User: How can a binder cover exposed hydrophobic side chains while also satisfying the basic residues and backbone groups around them? That is the problem at this site on a Photorhabdus HNH/Endo VII superfamily nuclease toxins domain-containing protein.

The target sequence is: MSWIDPLGLAGCNAQFNSRKAALRAAKKDAGIPMVQQPSHVELVPLTDRNGRNILGENHLPIKTREYTFTRPNRENIVIQDHSPGHIYGPPGTPGNQGPHFNVRPIGDTRNGSVAGTLEHYSF

The starting minibinder, 82 residues long, is: QMSPLQRLMDRYLREFYRENGLDENTLRRFARRLARGRRGPADEQIEQLLENLNDQLDDAYDKAFEQLEEQEERAAAAAAAQ

Folding the sequences together gives this model.
Amino acid sequence: MSWIDPLGLAGCNAQFNSRKAALRAAKKDAGIPMVQQPSHVELVPLTDRNGRNILGENHLPIKTREYTFTRPNRENIVIQDHSPGHIYGPPGTPGNQGPHFNVRPIGDTRNGSVAGTLEHYSF
Amino acid sequence: QMSPLQRLMDRYLREFYRENGLDENTLRRFARRLARGRRGPADEQIEQLLENLNDQLDDAYDKAFEQLEEQEERAAAAAAAQ
Repeated sequence: MSWIDPLGLAGCNAQFNSRKAALRAAKKDAGIPMVQQPSHVELVPLTDRNGRNILGENHLPIKTREYTFTRPNRENIVIQDHSPGHIYGPPGTPGNQGPHFNVRPIGDTRNGSVAGTLEHYSF
Repeated sequence: QMSPLQRLMDRYLREFYRENGLDENTLRRFARRLARGRRGPADEQIEQLLENLNDQLDDAYDKAFEQLEEQEERAAAAAAAQ
């Protein structure tokens, strides 16, 4: 069941002083030890609601980084790195809510939620 | 099947373990102690090394992604010039 706060106001997000701090918080909330390495890292095209690639200023697909982590006796999770200024041009590009991480279940990386995690881990 | 990026990162990982003396037995022992919550000073050193490894891998991914983007840009420019 997805999180049901459709008015998604500031309480579902946290701001961190650095990308490293945000990533550590996302791992902690998902129950992933800091020493645990991702089982898979993938560069994934950013897509719109229709599954079409969103293109950057160079007319190439904008890519995001996905870290897959395994969990004992629980569904694997994916931490999504949406840091457009880090990989994909300057902050403020269309659809950009500032740099942040999302935490998703591997079974629904677009709309899923993971118990105990926030909507955005901003940095 | 492992992508070129995954193969590159796997090489970094193996090299890091070799350079820091983190063989399979050492890592297996550490993982067991971490799971049981029983850590000594040597385990704290291994933990710090593995956290540093994660930071280094993250930086390596950044550089690899930048190189891939540059290659794609050059290929697109070359195709347009034909």

Expert: The target presents a loop bearing Met34, Val35 and Gln37, strands bearing Val41, Leu43 and Arg65, and a basic helix bearing Arg19, Lys20 and Arg24. The binder meets them with three helices. Every structure and outcome here is computed by a prediction model, and no binding has been measured. Each trial builds on the current lead and is compared with it.

User: After A31Q+F65W, does the binder attach to the target better than before?

Expert: Yes, it is predicted to attach better, and it becomes the current lead. On binder helix 3, Phe65 rests against target Leu43 and Arg65; the larger Trp65 keeps Leu43 and reaches target Lys63 and Thr64 instead. Position 31, on binder helix 2, has no lasting contact either way, while binder Ser3 gains a hydrogen bond to the target's Val41 backbone. Neither swap can be credited alone.

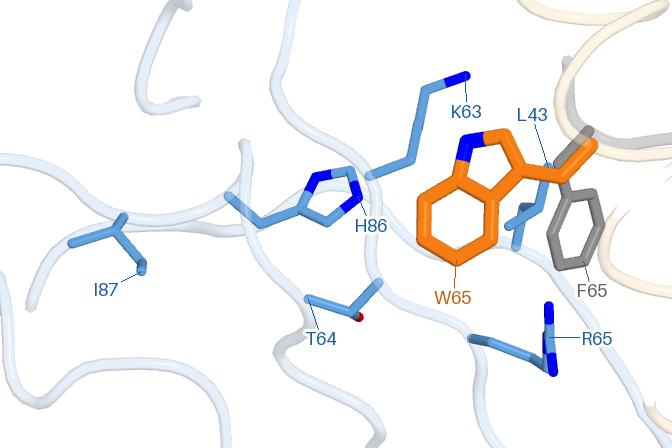
F65W is shown near target Leu43, Lys63, Thr64 and Arg65, with the old side chain gray, the new one orange and target residues blue. In every panel, a dashed line is a polar contact in that particular model; only those that persist from model to model count as bonds in the text.

User: Does the S3K+Q6R+E69S+A76T variant still hold onto the target as well?

Expert: No, it is predicted to hold on far less well, so the swaps are dropped. In the current lead, binder Ser3 and Gln6 hydrogen-bond to the target's Val41 backbone, and binder Ala76 touches target Leu60. Long cationic side chains may fit that strand poorly, but the variant cannot be placed reliably enough to tell.

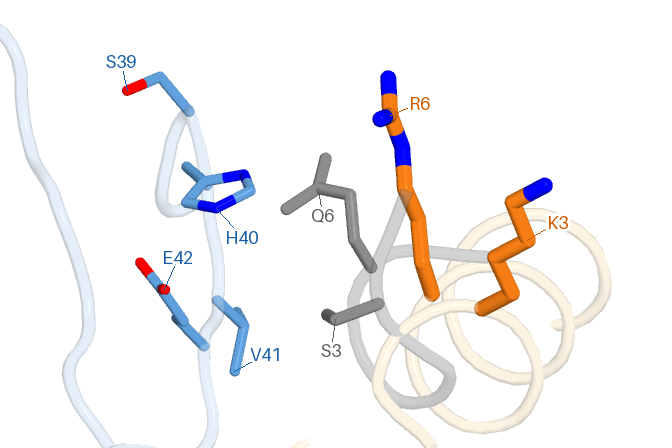
Q6R+S3K is shown beside target Ser39, His40, Val41 and Glu42.

User: What's Q6S+L50Y+N54H+E73K likely to do to binding?

Expert: Likely diminish it, so the current lead stays. Binder Ser6 keeps the hydrogen bonds but stops packing against target His40. On helix 3, Tyr50 picks up target Gln37 as His54 lets it go, and Lys73 loses the glutamate's hydrogen bond to target Asn58. The salt bridge from binder Asp58 to target Arg65 also disappears, and these losses may outweigh the gains.

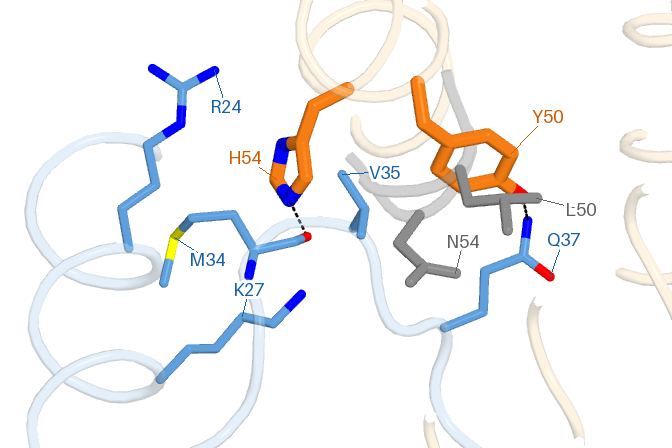
N54H+L50Y is shown near target Met34, Val35 and Gln37, with the old binder laid onto the new pose.

User: After L5P+N54L, how well does this binder bind?

Expert: Probably far less well than before, and the pair is discarded. In the current lead, Leu5 on helix 1 lies against target Val41, Leu43 and Arg65, while binder Asn54 hydrogen-bonds to target Gln37 and the Met34 backbone. Proline has less reach, and a leucine side chain cannot make those bonds. With no dependable pose for the variant, though, the cause remains open.

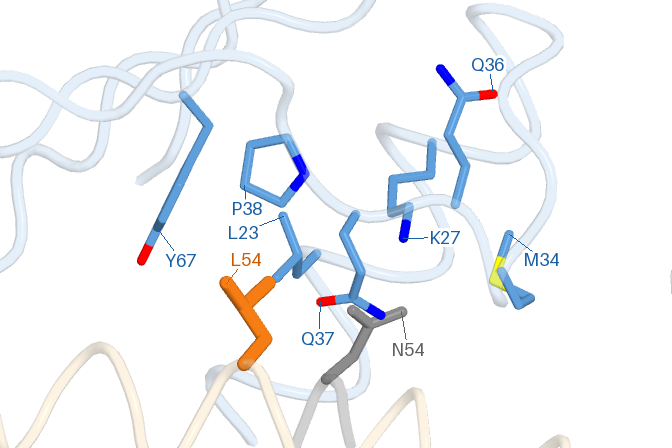
N54L is shown among target Met34, Gln36, Gln37 and Pro38.

User: How would binding shift if the binder took on N54L+L57I+W65F?

Expert: It would probably strengthen greatly, making this the current lead, with Gln31 retained. Binder Leu54 trades asparagine's hydrogen bonds for nonpolar contact with target Met34 and Val35. The restored Phe65 nestles among target Val41, Leu43, Arg65 and Tyr67, while binder position 57 still only grazes target Gln37. The binder shifts, and its Gln31 now hydrogen-bonds to the target's Val35 backbone. Since N54L also appears in the previous trial, its effect seems to depend on the accompanying residues.

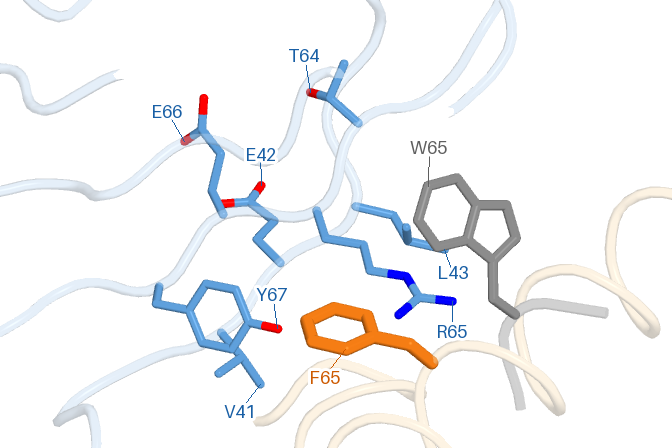
W65F is shown with target Val41, Leu43, Arg65 and Tyr67.

User: Is E47M+D58W a neutral change as far as binding goes?

Expert: Yes, it is predicted to be about neutral, and it is not adopted. On helix 3, Met47 touches target Val35 as the glutamate does. Binder Asp58 lies against target Lys20 and pairs with Arg24, whereas Trp58 meets target Leu23 and Tyr67. The new hydrophobic contact may offset the lost salt bridge.

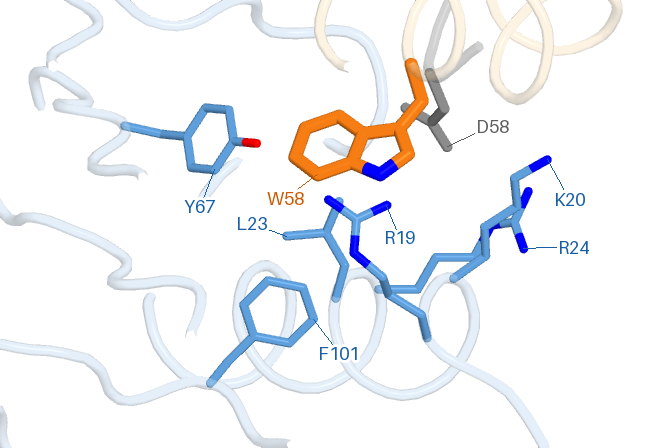
D58W is shown near target Lys20, Leu23, Arg24 and Tyr67.

User: With G37A+D58G, does the binder attach better?

Expert: No, it is predicted to attach far less well, so the current lead stands. No trustworthy pose emerges. Binder Gly37, in a loop, only brushes target Pro72, but Asp58 engages target Lys20 and Arg24. Glycine offers nothing in its place and may loosen helix 3, although alanine could also strain the loop.

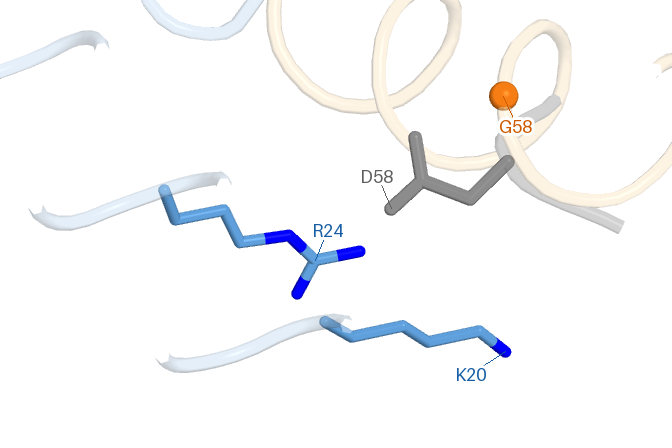
D58G is shown beside target Lys20 and Arg24, with the variant laid onto the earlier design's pose.

User: Does the M9Y+L13H+D58W+D59E variant hold on as well as the current lead?

Expert: No, it is expected to hold on less well and is set aside. On helix 1, Tyr9 adds contact with target Pro38, and His13 settles against target Gln37. Binder Trp58 again gives up the pairing with target Arg24, and Glu59 loses aspartate's salt bridge to target Lys20. Binder Tyr61 and Phe65 also leave target Val41. Poorer charge pairing and disturbed aromatic packing could both contribute.

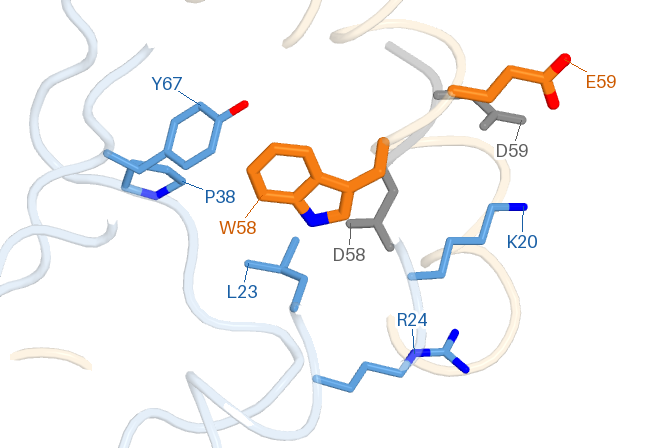
D58W+D59E is shown near target Lys20, Leu23, Arg24 and Tyr67.

User: What's Q45R+L68A likely to do to binding?

Expert: Likely diminish it sharply, so neither swap is kept. Both sit on helix 3, where position 45 has no persistent contact before or after. Binder Leu68 covers target Leu43, which Ala68 does not reach. The pose moves, and binder Tyr17 and Gln31 lose hydrogen bonds to the target loop. Shortening the leucine is the more plausible cause, though it is not tested alone.

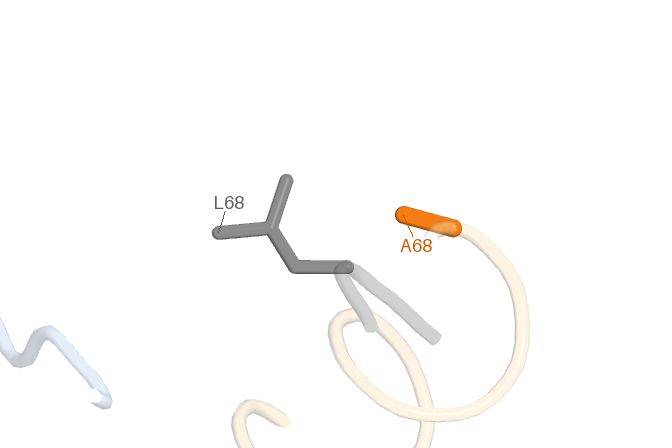
L68A is shown with the old binder laid onto the new pose and no target residue close enough to draw.

User: After Q6M+E47R+L54F+D58G, how well does it bind?

Expert: Probably much less well, and the current lead is unchanged. Binder Met6 cannot make glutamine's hydrogen bond to the target's Val41 backbone. Binder Arg47 leaves target Val35, and Phe54 exchanges target Met34 for Gln37 while keeping Val35. Binder Gly58 forfeits the salt bridge to target Arg24, and binder Asp62 ends up near the like-charged target Asp81. Several penalties may be adding up.

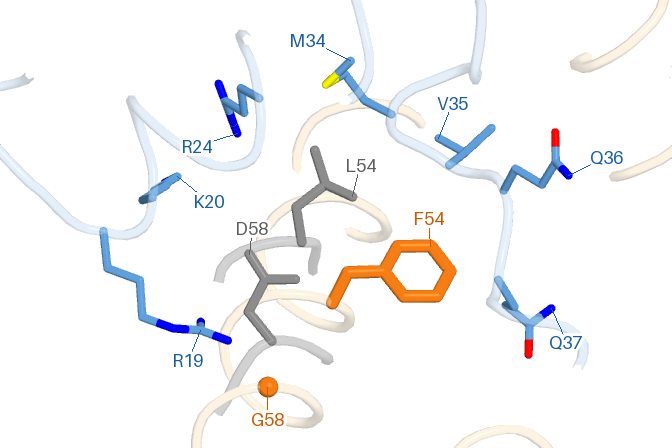
L54F+D58G is shown with target Arg19, Arg24, Met34, Val35 and Gln37.

User: How would binding shift with Y17T+Q31H+L54T?

Expert: It would likely weaken greatly, so these swaps are dropped. Binder Tyr17, on helix 1, hydrogen-bonds to target Gln37, and binder Gln31 to the backbone of target Val35 and Gln37; neither replacement keeps a steady contact. Binder Thr54 bonds to the target's Met34 backbone but no longer covers Val35. The pose changes, perhaps because all three helices loosen their grip on this loop.

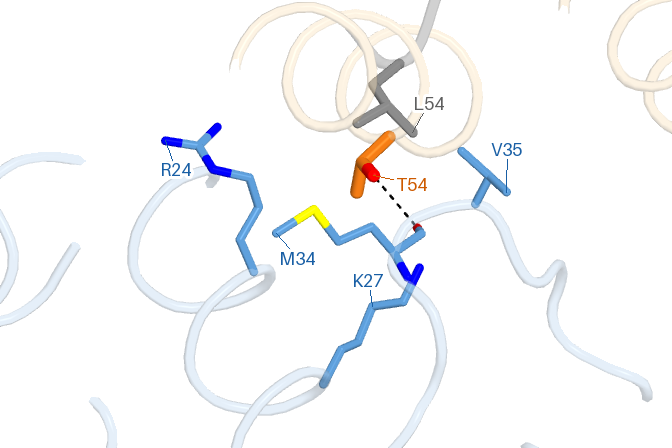
L54T is shown near target Arg24, Lys27, Met34 and Val35.

User: Is Y17H+E69W neutral for binding?

Expert: No, it is predicted to be highly detrimental and is not carried forward. Binder Tyr17 hydrogen-bonds to target Gln37, while Glu69, on helix 3, leans on target Leu43 and pairs with Arg65. Histidine is shorter than tyrosine and tryptophan has no charge, so both polar links may be lost, but the variant's placement is too uncertain to confirm this.

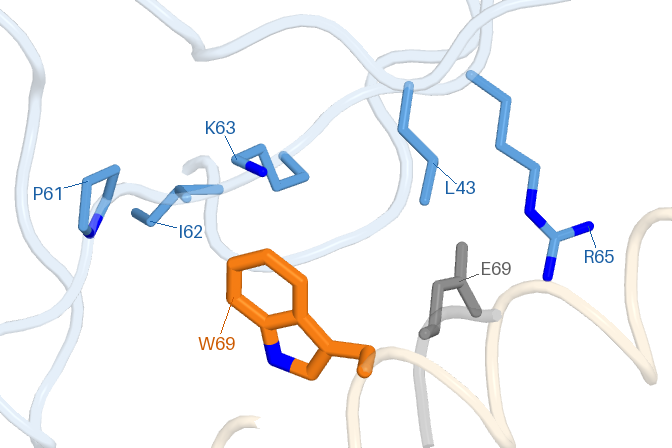
E69W is shown near target Leu43, Lys63 and Arg65, with the variant laid onto the earlier design's pose.

User: What's L5P+L27V+Q67E+A77L likely to do to binding?

Expert: Likely enhance it, and this becomes the current lead. Binder Pro5 keeps leucine's contacts with target Val41 and Glu42, and sits at the start of helix 1, where proline is often tolerated. On helix 3, Leu77 reaches target Leu60, which alanine does not, and Glu73 regains its hydrogen bond to target Asn58. Binder Val27 merely skims target Gln37, and binder Glu67 has no stable contact. The extended grip of helix 3 may explain the gain, but no swap is isolated.

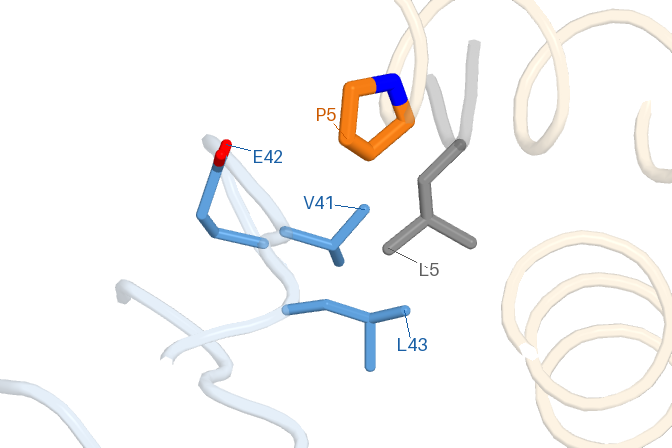
L5P is shown beside target Val41, Glu42 and Leu43.

User: After M2E+P5A+R38E+I57L, how well does it bind?

Expert: Probably about as well as before, so the current lead stays. Binder Ala5 touches target Val41 and Glu42 just as proline does, suggesting that the ring is not essential. Binder loop positions 2 and 38 remain off the interface. Binder Leu57 makes fuller contact with target Gln37, without an evident net benefit.

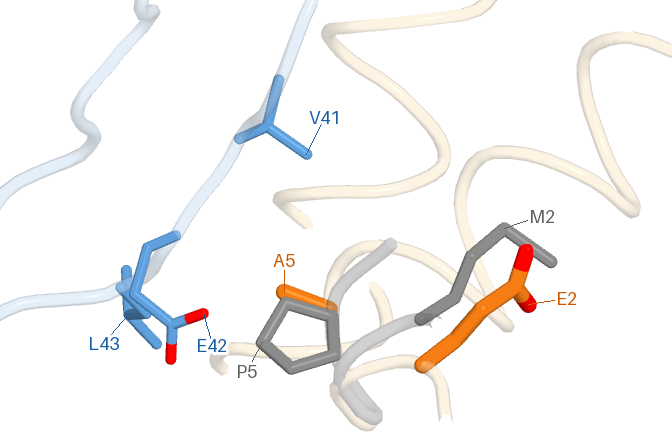
P5A+M2E is shown with target Val41, Glu42 and Leu43.

User: How would binding shift if it took on Q6S+M9L+L50W+D62H?

Expert: It would likely weaken a great deal, and the variant is discarded. On helix 3, Asp62 forms salt bridges with target Arg19 and Arg65, whereas His62 only hydrogen-bonds to Arg65. Binder Ser6 loses the bond to the target's Val41 backbone, though Leu9 still touches that valine. Binder Trp50 gains contacts on the target loop, apparently not enough to compensate.

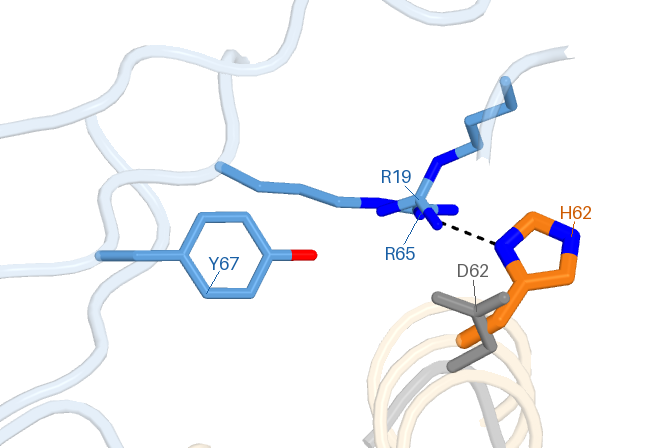
D62H is shown near target Arg19, Arg65 and Tyr67.

User: Is M9V+R33N a neutral change?

Expert: Yes, it is modelled as roughly neutral, and the current lead is retained. The shorter binder Val9 nearly loses touch with target Val41, but binder Gln6 now packs there, which may make up for it. Position 33, on helix 2, has no regular target contact in either form.

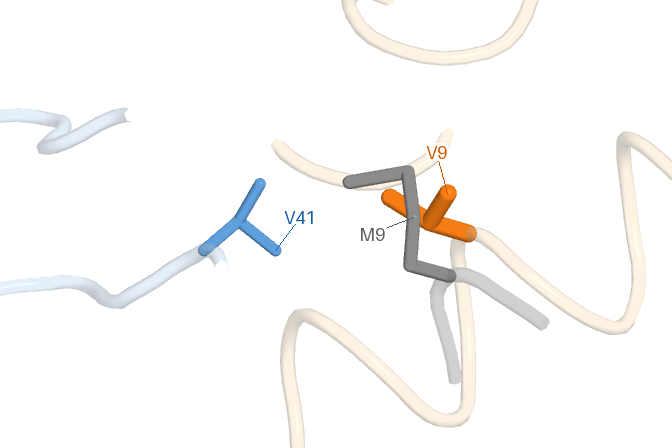
M9V is shown beside target Val41.

User: After Q31M+Q48R+A60V+L68A, does the binder attach better?

Expert: No, it is predicted to attach far less well, so none of these swaps is kept. Binder Met31 lies against target Val35 and Gln36 but lacks the amide that bonds to the loop's backbone. Binder Ala68 again falls short of target Leu43, while binder positions 48 and 60 stay out of contact. The pose shifts, as in the other L68A trial, which suggests that Leu68 helps seat the binder.

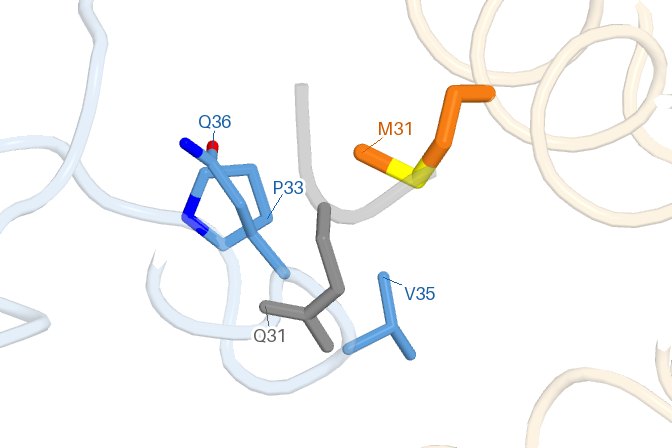
Q31M is shown near target Pro33, Val35 and Gln36, with the old binder laid onto the new pose.

User: Which design comes out best overall?

Expert: The current lead, which differs from the start by L5P+L27V+A31Q+N54L+L57I+Q67E+A77L and is predicted to bind far better, with a confidently modelled interface.

Its sequence is: QMSPPQRLMDRYLREFYRENGLDENTVRRFQRRLARGRRGPADEQIEQLLENLLDQIDDAYDKAFEELEEQEERAALAAAAQ

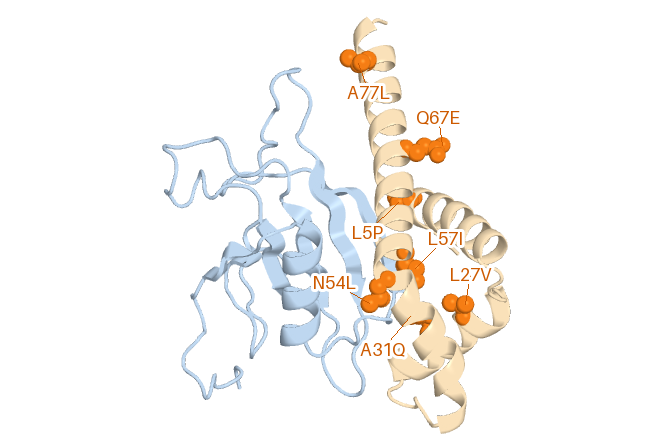
The final complex is shown with the target pale blue, the binder pale orange and the side chains that differ from the start as orange spheres.

User: What does this target want from a binder?

Expert: The predictions favor hydrophobic cover bordered by well-placed polar groups, though individual roles are inferred from combined swaps. At the target's Met34 to Gln37 loop, they favor nonpolar binder residues Phe30, Leu34, Leu50 and Leu54, with Tyr17 and Gln31 supplying hydrogen bonds. Across target Val41 and Leu43, they favor the binder's aromatic Tyr61 and Phe65, aliphatic Leu68 and backbone-bonding Gln6. Binder Leu77 extends that cover to target Leu60.

Opposite the target's arginines and lysines, the predictions favor acids along helix 3: Asp55, Asp58, Asp59, Asp62, Glu69 and Glu72. There is some latitude, since alanine at binder position 5, valine at 9 and tryptophan at 58 each appear in a variant computed to be neutral.

They disfavor variants that put glycine at binder position 58 or alanine at 68, remove the charge at 62 or 69, or give up the hydrogen bonds from 6, 17 and 31.